# Tuning an antibody Fv against a FeoA-like protein

The starting design is an antibody Fv that lays its long CDR-H3 along a β-strand of the target, a ferrous iron transporter FeoA-like domain-containing protein from Cyclobacteriaceae. All structures and rankings here are computed predictions, with no binding measurements behind them.

Target sequence: MTAARLNNNTVHEIASITNSNLLVRMMEMGVLPGKKISLLKKAPFNGPMAFIIDGNILALRIEEADLIHLKAE

Starting design: VH: EVQLLESGGGLVQPGGSLRLSCAASGFTFSNTVMAWVRQAPGKGLEWVSRIYLNDDNTHYADSVKGRFTISRDNSKNTLYLQMNSLRAEDTAVYYCAGGTDLTYFGSGELISQALEHWGQGTLVTVSS VL: DIQMTQSPSSLSASVGDRVTITCRASQSIGNQLAWYQQKPGKAPKLLIYKASNLHTGVPSRFSGSGSGTEFSLTISGLQPDDFATYYCQQDFGEPWTFGQGTKVEIK

Numbering runs sequentially along each chain. Heavy-chain Gly108 and Glu109 form backbone hydrogen bonds with target Ala59, and heavy-chain Ile111 does the same with target Ile57. Heavy-chain Phe105 covers a patch around target Pro48 and Ala50, while heavy-chain Leu110 lies against target Met29, Asn56 and Leu58. From CDR-H2, Tyr52 and Leu53 meet target Leu40, and light-chain Phe92 adds a backbone hydrogen bond to target Asn56.

## Light-chain Trp96Val

Trp96, in CDR-L3, only grazes target Gly55. With valine, the variant ranks about level with the start, which is retained. Valine makes no lasting target contact, but hydrogen bonds appear from heavy-chain Arg50 and Leu102 to target Gly55 and Lys41, respectively. The indole seems dispensable here.

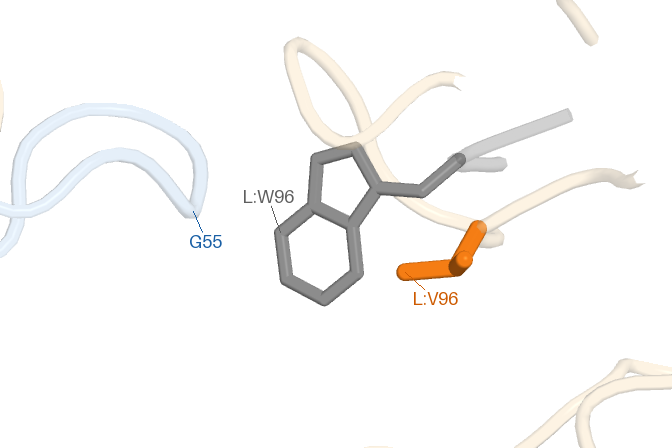
Light-chain Trp96Val, with the old side chain in gray, the new one in orange and target Gly55 in blue. In every panel, a dashed line is a polar contact in that particular model; the text counts only contacts that most of the models share.

## Heavy-chain Thr103Leu

Thr103 of CDR-H3 brushes target Lys41. Leucine ranks lower and is dropped. It engages the lysine no more closely, and although heavy-chain Leu102 gains target Ile57, heavy-chain Phe105 loses its contact with that lysine. The larger residue may shift the loop unfavorably.

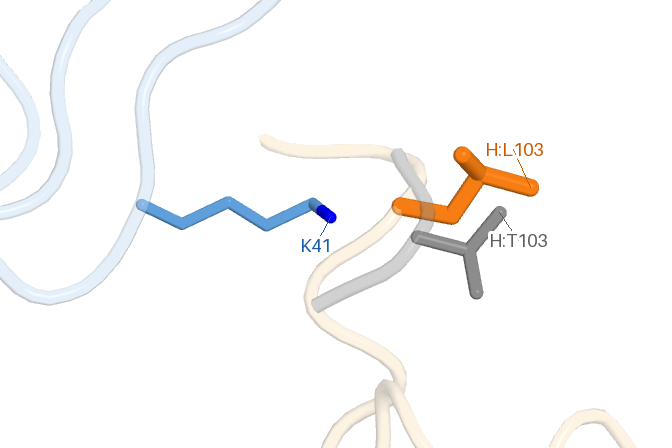
Heavy-chain Thr103Leu beside target Lys41.

## Heavy-chain Glu109Phe

Glu109 in CDR-H3 pairs with target Ala59 through its main chain. Phenylalanine leaves the ranking essentially unchanged, so glutamate stays. The backbone bond persists, and the ring apparently finds nothing to add.

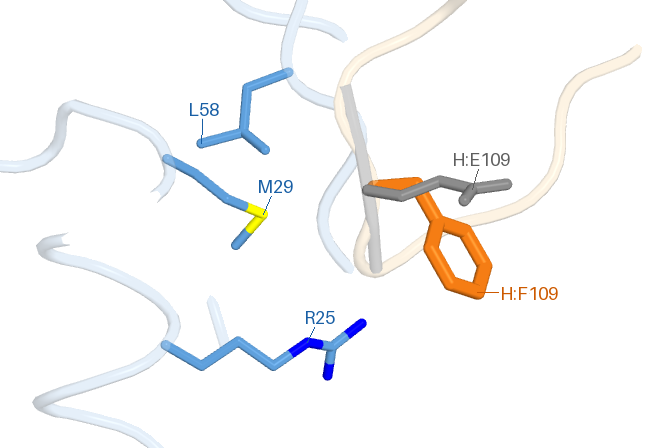
Heavy-chain Glu109Phe with target Arg25, Met29 and Leu58.

## Heavy-chain Arg50Tyr

Arg50, in CDR-H2, just reaches target Gly55. The tyrosine variant ranks lower and is set aside. Tyrosine has no stable target contact, though losing so marginal an interaction hardly explains the drop.

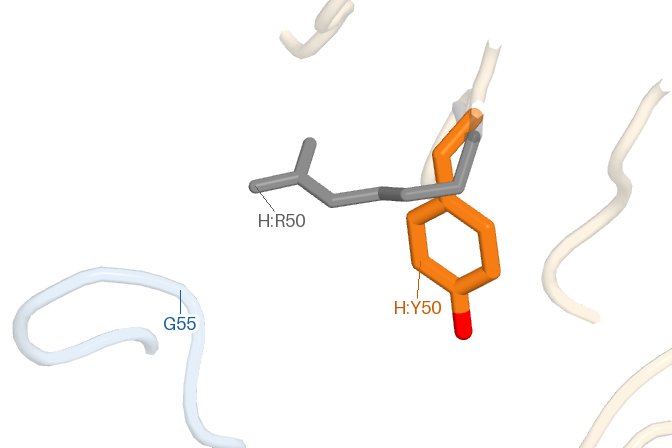
Heavy-chain Arg50Tyr near target Gly55.

## Heavy-chain Asn31Ile

Asn31 of CDR-H1 makes glancing contact with target Lys41. Isoleucine lowers the ranking, leaving the start as the best design so far. The contact disappears, plausibly because an amide can accept a hydrogen bond from lysine and a hydrocarbon cannot.

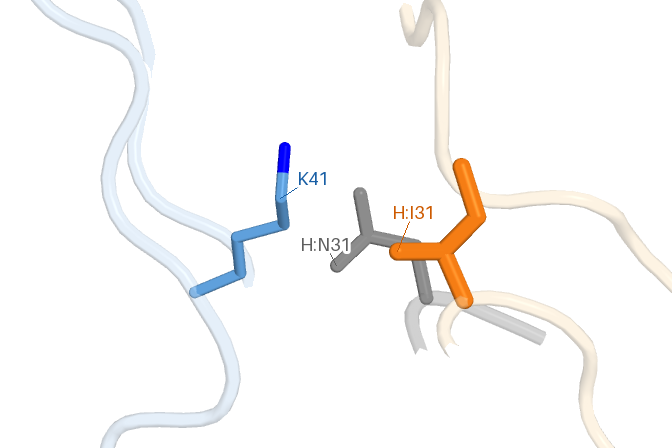
Heavy-chain Asn31Ile and target Lys41.

## Heavy-chain Ser107Gly

Ser107 rests against target Pro48 and Leu60, just before CDR-H3 joins the strand. Glycine ranks higher and is carried forward. Its backbone hydrogen-bonds to target Arg61, and that of heavy-chain Gly108 now bonds to target Glu64. Removing the side chain probably lets the main chain turn closer to these charged residues.

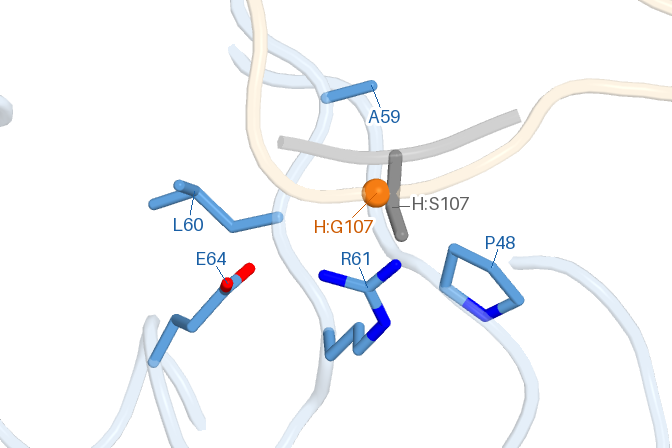
Heavy-chain Ser107Gly among target Pro48, Leu60, Arg61 and Glu64.

## Heavy-chain Gly107Leu

Leucine replaces the new glycine, whose backbone bonds to target Arg61. This variant ranks far lower, and glycine stays. Leucine leans on target Pro48 and Arg61, but the bonds to Arg61 and Glu64 vanish, and heavy-chain Phe105 loses target Lys41 and Met49. The side chain seems to spoil the close approach that this version of the loop relies on.

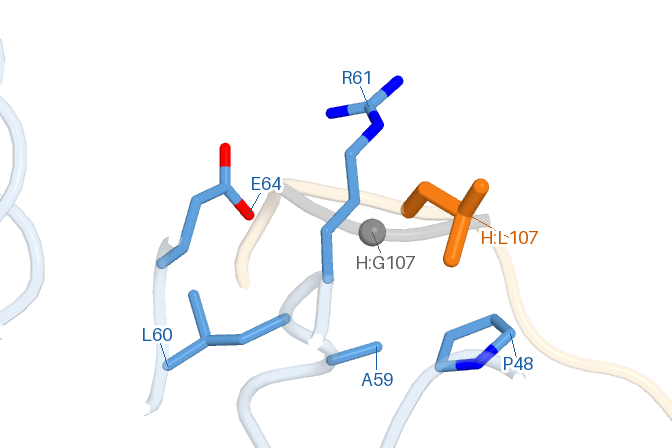
Heavy-chain Gly107Leu with target Pro48, Arg61 and Glu64.

## Heavy-chain Ile111Trp

Ile111 in CDR-H3 pairs with the backbone of target Ile57, its side chain lying over Ile57 and Ala59. Tryptophan ranks much lower and is discarded. It keeps those contacts, and heavy-chain Leu102 and Phe105 even gain some, but the glycines at heavy-chain 107 and 108 lose their bonds to target Arg61 and Glu64. The bulky indole may lever that turn out of position.

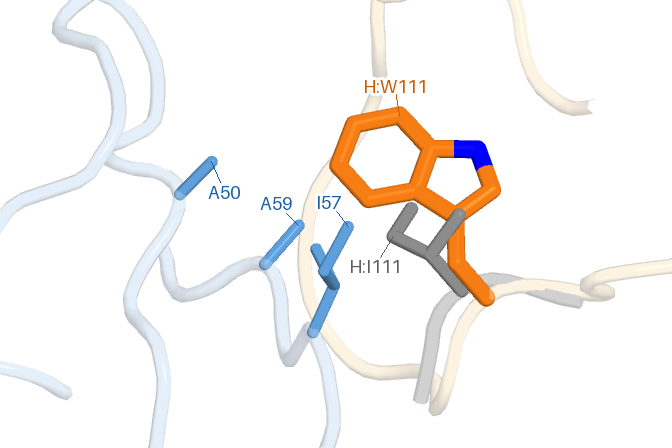
Heavy-chain Ile111Trp with target Ala50, Ile57 and Ala59.

## Heavy-chain Gly107Met

Here a flexible, unbranched side chain replaces the glycine bonded to target Arg61. The result ranks far below the best design so far and is not kept. Methionine contacts target Pro48 and Arg61, while the bonds to Arg61 and Glu64 go, as does the pairing of heavy-chain Glu109 with target Ala59. As with leucine, added packing seems a poor trade for backbone bonds.

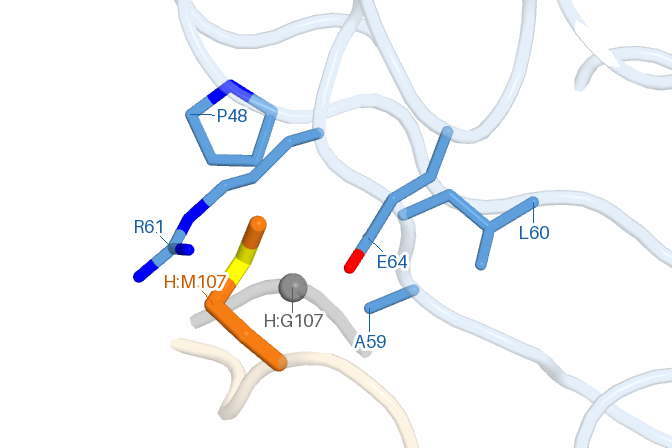
Heavy-chain Gly107Met near target Pro48, Ala59, Arg61 and Glu64.

## Heavy-chain Gly106Thr

Gly106 of CDR-H3 skims target Pro48 and Ala59. The ranking holds steady with threonine, and glycine is retained. The contacts remain just as faint, suggesting room for a small side chain but little for it to do.

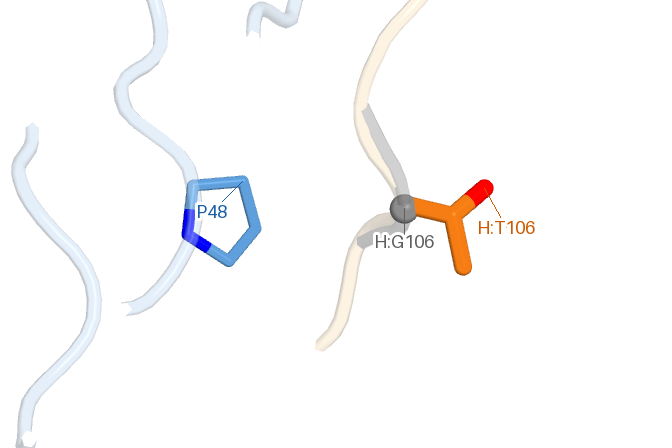
Heavy-chain Gly106Thr beside target Pro48.

## Heavy-chain Glu109Gln

This change removes the charge from Glu109, the backbone partner of target Ala59, while preserving its shape. It ranks higher, making Ser107Gly + Glu109Gln the best design so far. The pairing remains, and heavy-chain Gly107 actually loses its bond to target Arg61, so that bond is not essential. The contacts do not explain the gain, though a neutral amide may cost less to partly bury than a carboxylate.

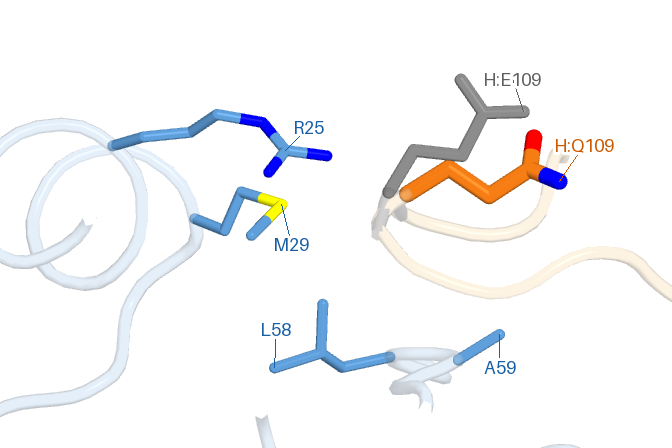
Heavy-chain Glu109Gln with target Arg25, Met29, Leu58 and Ala59.

## Heavy-chain Gln109Ile

Gln109, bonded through its backbone to target Ala59, becomes a β-branched hydrophobe. Isoleucine ranks lower, so glutamine remains. The bond is intact, which hints that the difference lies in solvation or loop conformation.

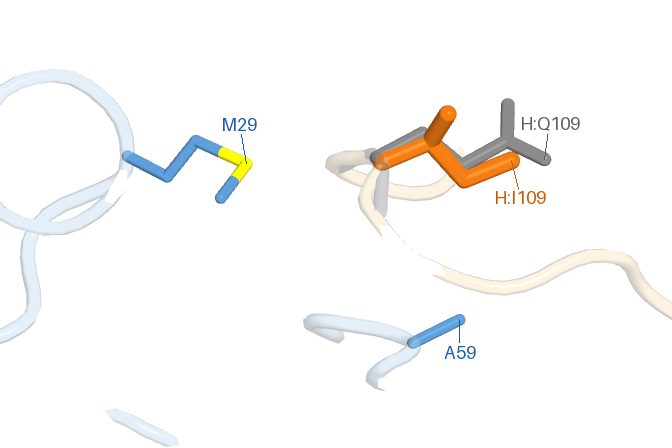
Heavy-chain Gln109Ile near target Met29 and Ala59.

## Heavy-chain Gln109Leu

Leucine, branched one carbon further out, replaces the same glutamine opposite target Ala59. It too ranks lower and is dropped. The pairing survives, and heavy-chain Tyr52 gains contact with target Leu40. Since phenylalanine only matched glutamate and both aliphatic residues trail glutamine, the position appears to prefer a neutral polar group.

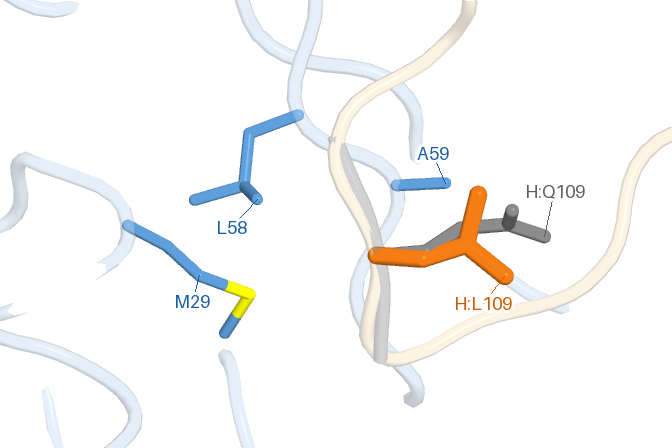
Heavy-chain Gln109Leu with target Met29, Leu58 and Ala59.

## Heavy-chain Gly108Phe

Gly108 in CDR-H3 uses its backbone to bond to target Arg25 and Glu64 and to pair with Ala59. With phenylalanine the design ranks higher, and the change is kept. The Ala59 pairing holds, while the other bonds give way to packing against target Leu22, Arg25, Met26, Met29, Leu60 and Glu64. Elsewhere, heavy-chain Tyr52 and Gln113 gain target Leu40 and Ile57, respectively, and heavy-chain Asn57 loses target Ile52. The ring probably fills a largely hydrophobic pocket between helix and strand, burying enough surface to outweigh the lost hydrogen bonds.

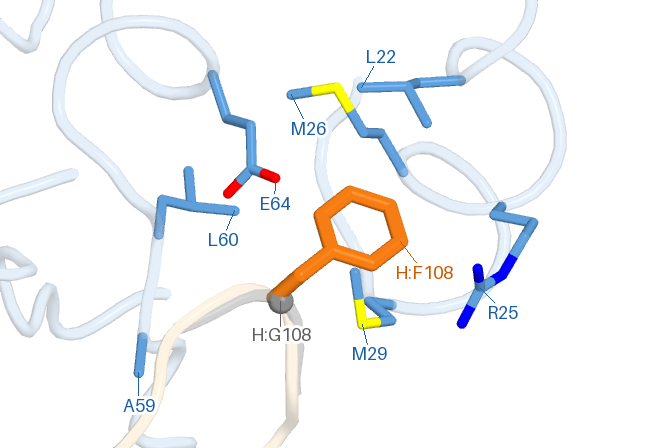
Heavy-chain Gly108Phe among target Leu22, Arg25, Met26, Met29, Leu60 and Glu64.

## Heavy-chain Leu110Phe

Leu110 of CDR-H3 now sits against target Met29 and Leu58. Phenylalanine ranks lower and is not adopted. It keeps both partners and adds target Asn56, so lost contact is not the cause. Perhaps a rigid, flat ring fits this surface less comfortably than leucine.

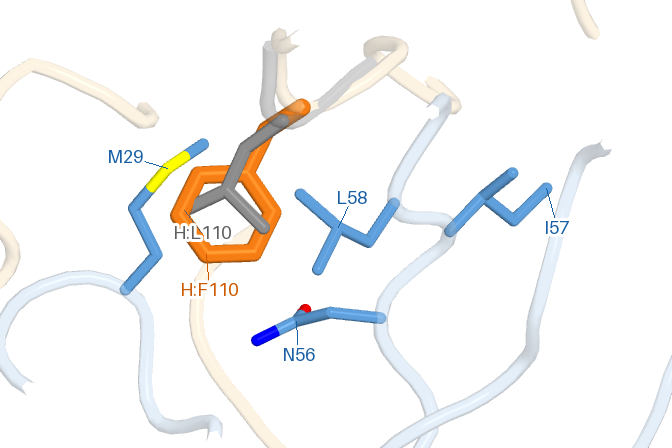
Heavy-chain Leu110Phe with target Met29, Asn56 and Leu58.

## Heavy-chain Gly107Phe

By now Gly107 has only light contact with target Pro48, Ala59, Leu60 and Arg61. The phenylalanine variant ranks about the same, and glycine stays. The ring settles against target Leu60 and Arg61. The backbone bonds to Arg61 and Glu64 that leucine and methionine disrupted are already absent, which may make bulk less costly, although side chain and background both differ in this comparison.

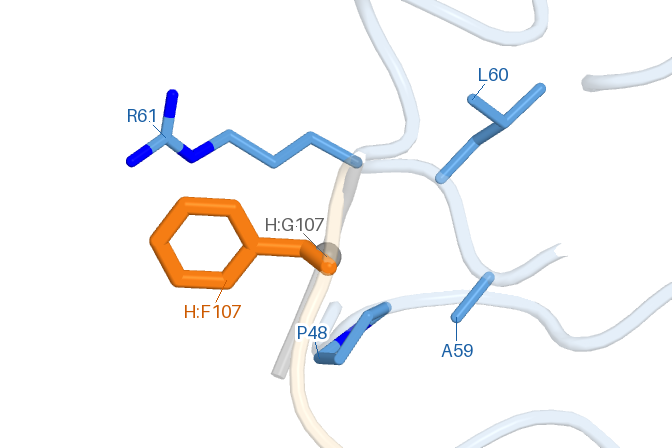
Heavy-chain Gly107Phe beside target Pro48, Ala59, Leu60 and Arg61.

## Light-chain Gly93Asn

Gly93, in CDR-L3, lies just within reach of target Asn56. Asparagine makes no real difference to the ranking and is left out. It brushes target Asp54 and Asn56, and heavy-chain Asn57 regains target Ile52. These contacts are presumably too peripheral to matter.

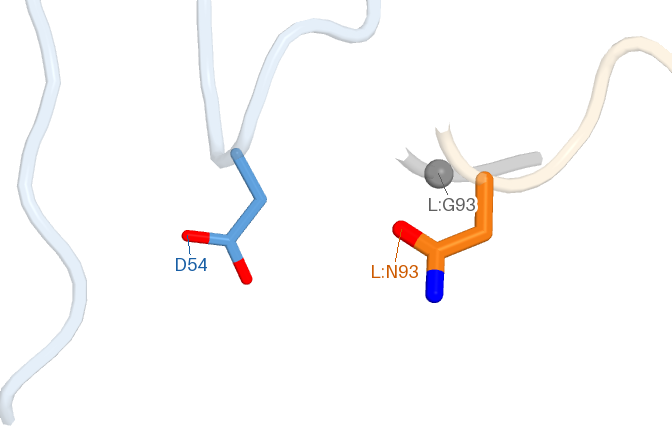
Light-chain Gly93Asn near target Asp54.

## Heavy-chain Val33Leu

Val33 of CDR-H1 has a marginal contact with target Ile57. Leucine ranks on a par with the best design so far, which keeps valine. The longer side chain meets that isoleucine more fully, and heavy-chain Asn57 picks up target Ile52. Target Gly55 gains a hydrogen bond from heavy-chain Gln113 but loses packing from heavy-chain Tyr52, so the effects may cancel.

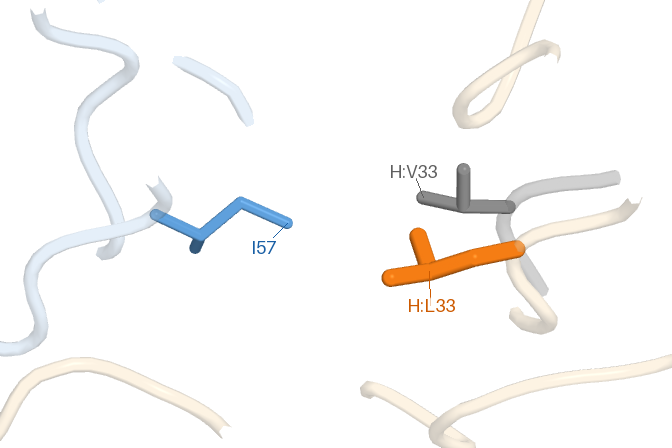
Heavy-chain Val33Leu and target Ile57.

## The final design: heavy-chain Ser107Gly + Gly108Phe + Glu109Gln

The best design overall carries three adjacent changes in CDR-H3. It ranks far higher than the start, and its interface is predicted with confidence.

Final design: VH: EVQLLESGGGLVQPGGSLRLSCAASGFTFSNTVMAWVRQAPGKGLEWVSRIYLNDDNTHYADSVKGRFTISRDNSKNTLYLQMNSLRAEDTAVYYCAGGTDLTYFGGFQLISQALEHWGQGTLVTVSS VL: DIQMTQSPSSLSASVGDRVTITCRASQSIGNQLAWYQQKPGKAPKLLIYKASNLHTGVPSRFSGSGSGTEFSLTISGLQPDDFATYYCQQDFGEPWTFGQGTKVEIK

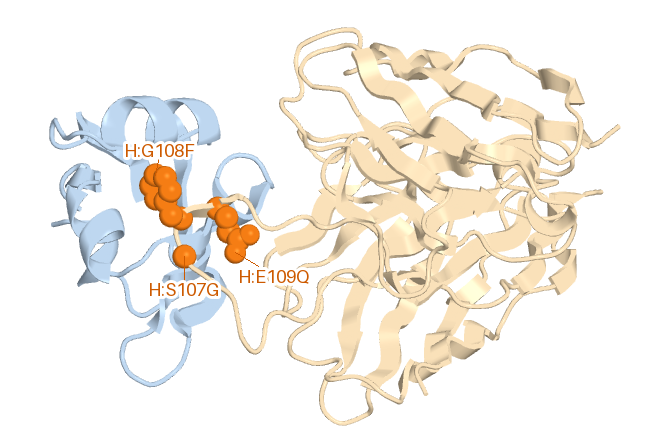
The whole final complex, with the target in pale blue, the binder in pale orange and the side chains that differ from the start as orange spheres.

## What this target wants from a binder

The predictions favor a CDR-H3 that pairs with the backbone of target Ile57 and Ala59 and sets hydrophobic side chains around that strand. Heavy-chain Phe108 supplies an aromatic ring for the pocket by target Leu22, Met26 and Met29, while heavy-chain Leu110 and Ile111 provide medium-sized aliphatic groups. Heavy-chain Phe105, Tyr52 and Leu53 cover the surface around target Pro48 and Leu40, though they were never varied. A neutral amide is favored at heavy-chain 109, and nothing tried beats glycine at 107. At the rim, heavy-chain Asn31 is worth keeping polar, as it hydrogen-bonds to target Lys41 in the final model.

On the heavy chain, the predictions disfavor aromatic bulk at 110 and 111, branched hydrophobes at 31, 103 and 109, and tyrosine at 50. Leucine or methionine at 107 is especially costly while the turn depends on backbone hydrogen bonds. Extra contact alone does not improve predicted binding: added bulk pays here only where it appears to fill a pocket and leaves the strand pairing intact.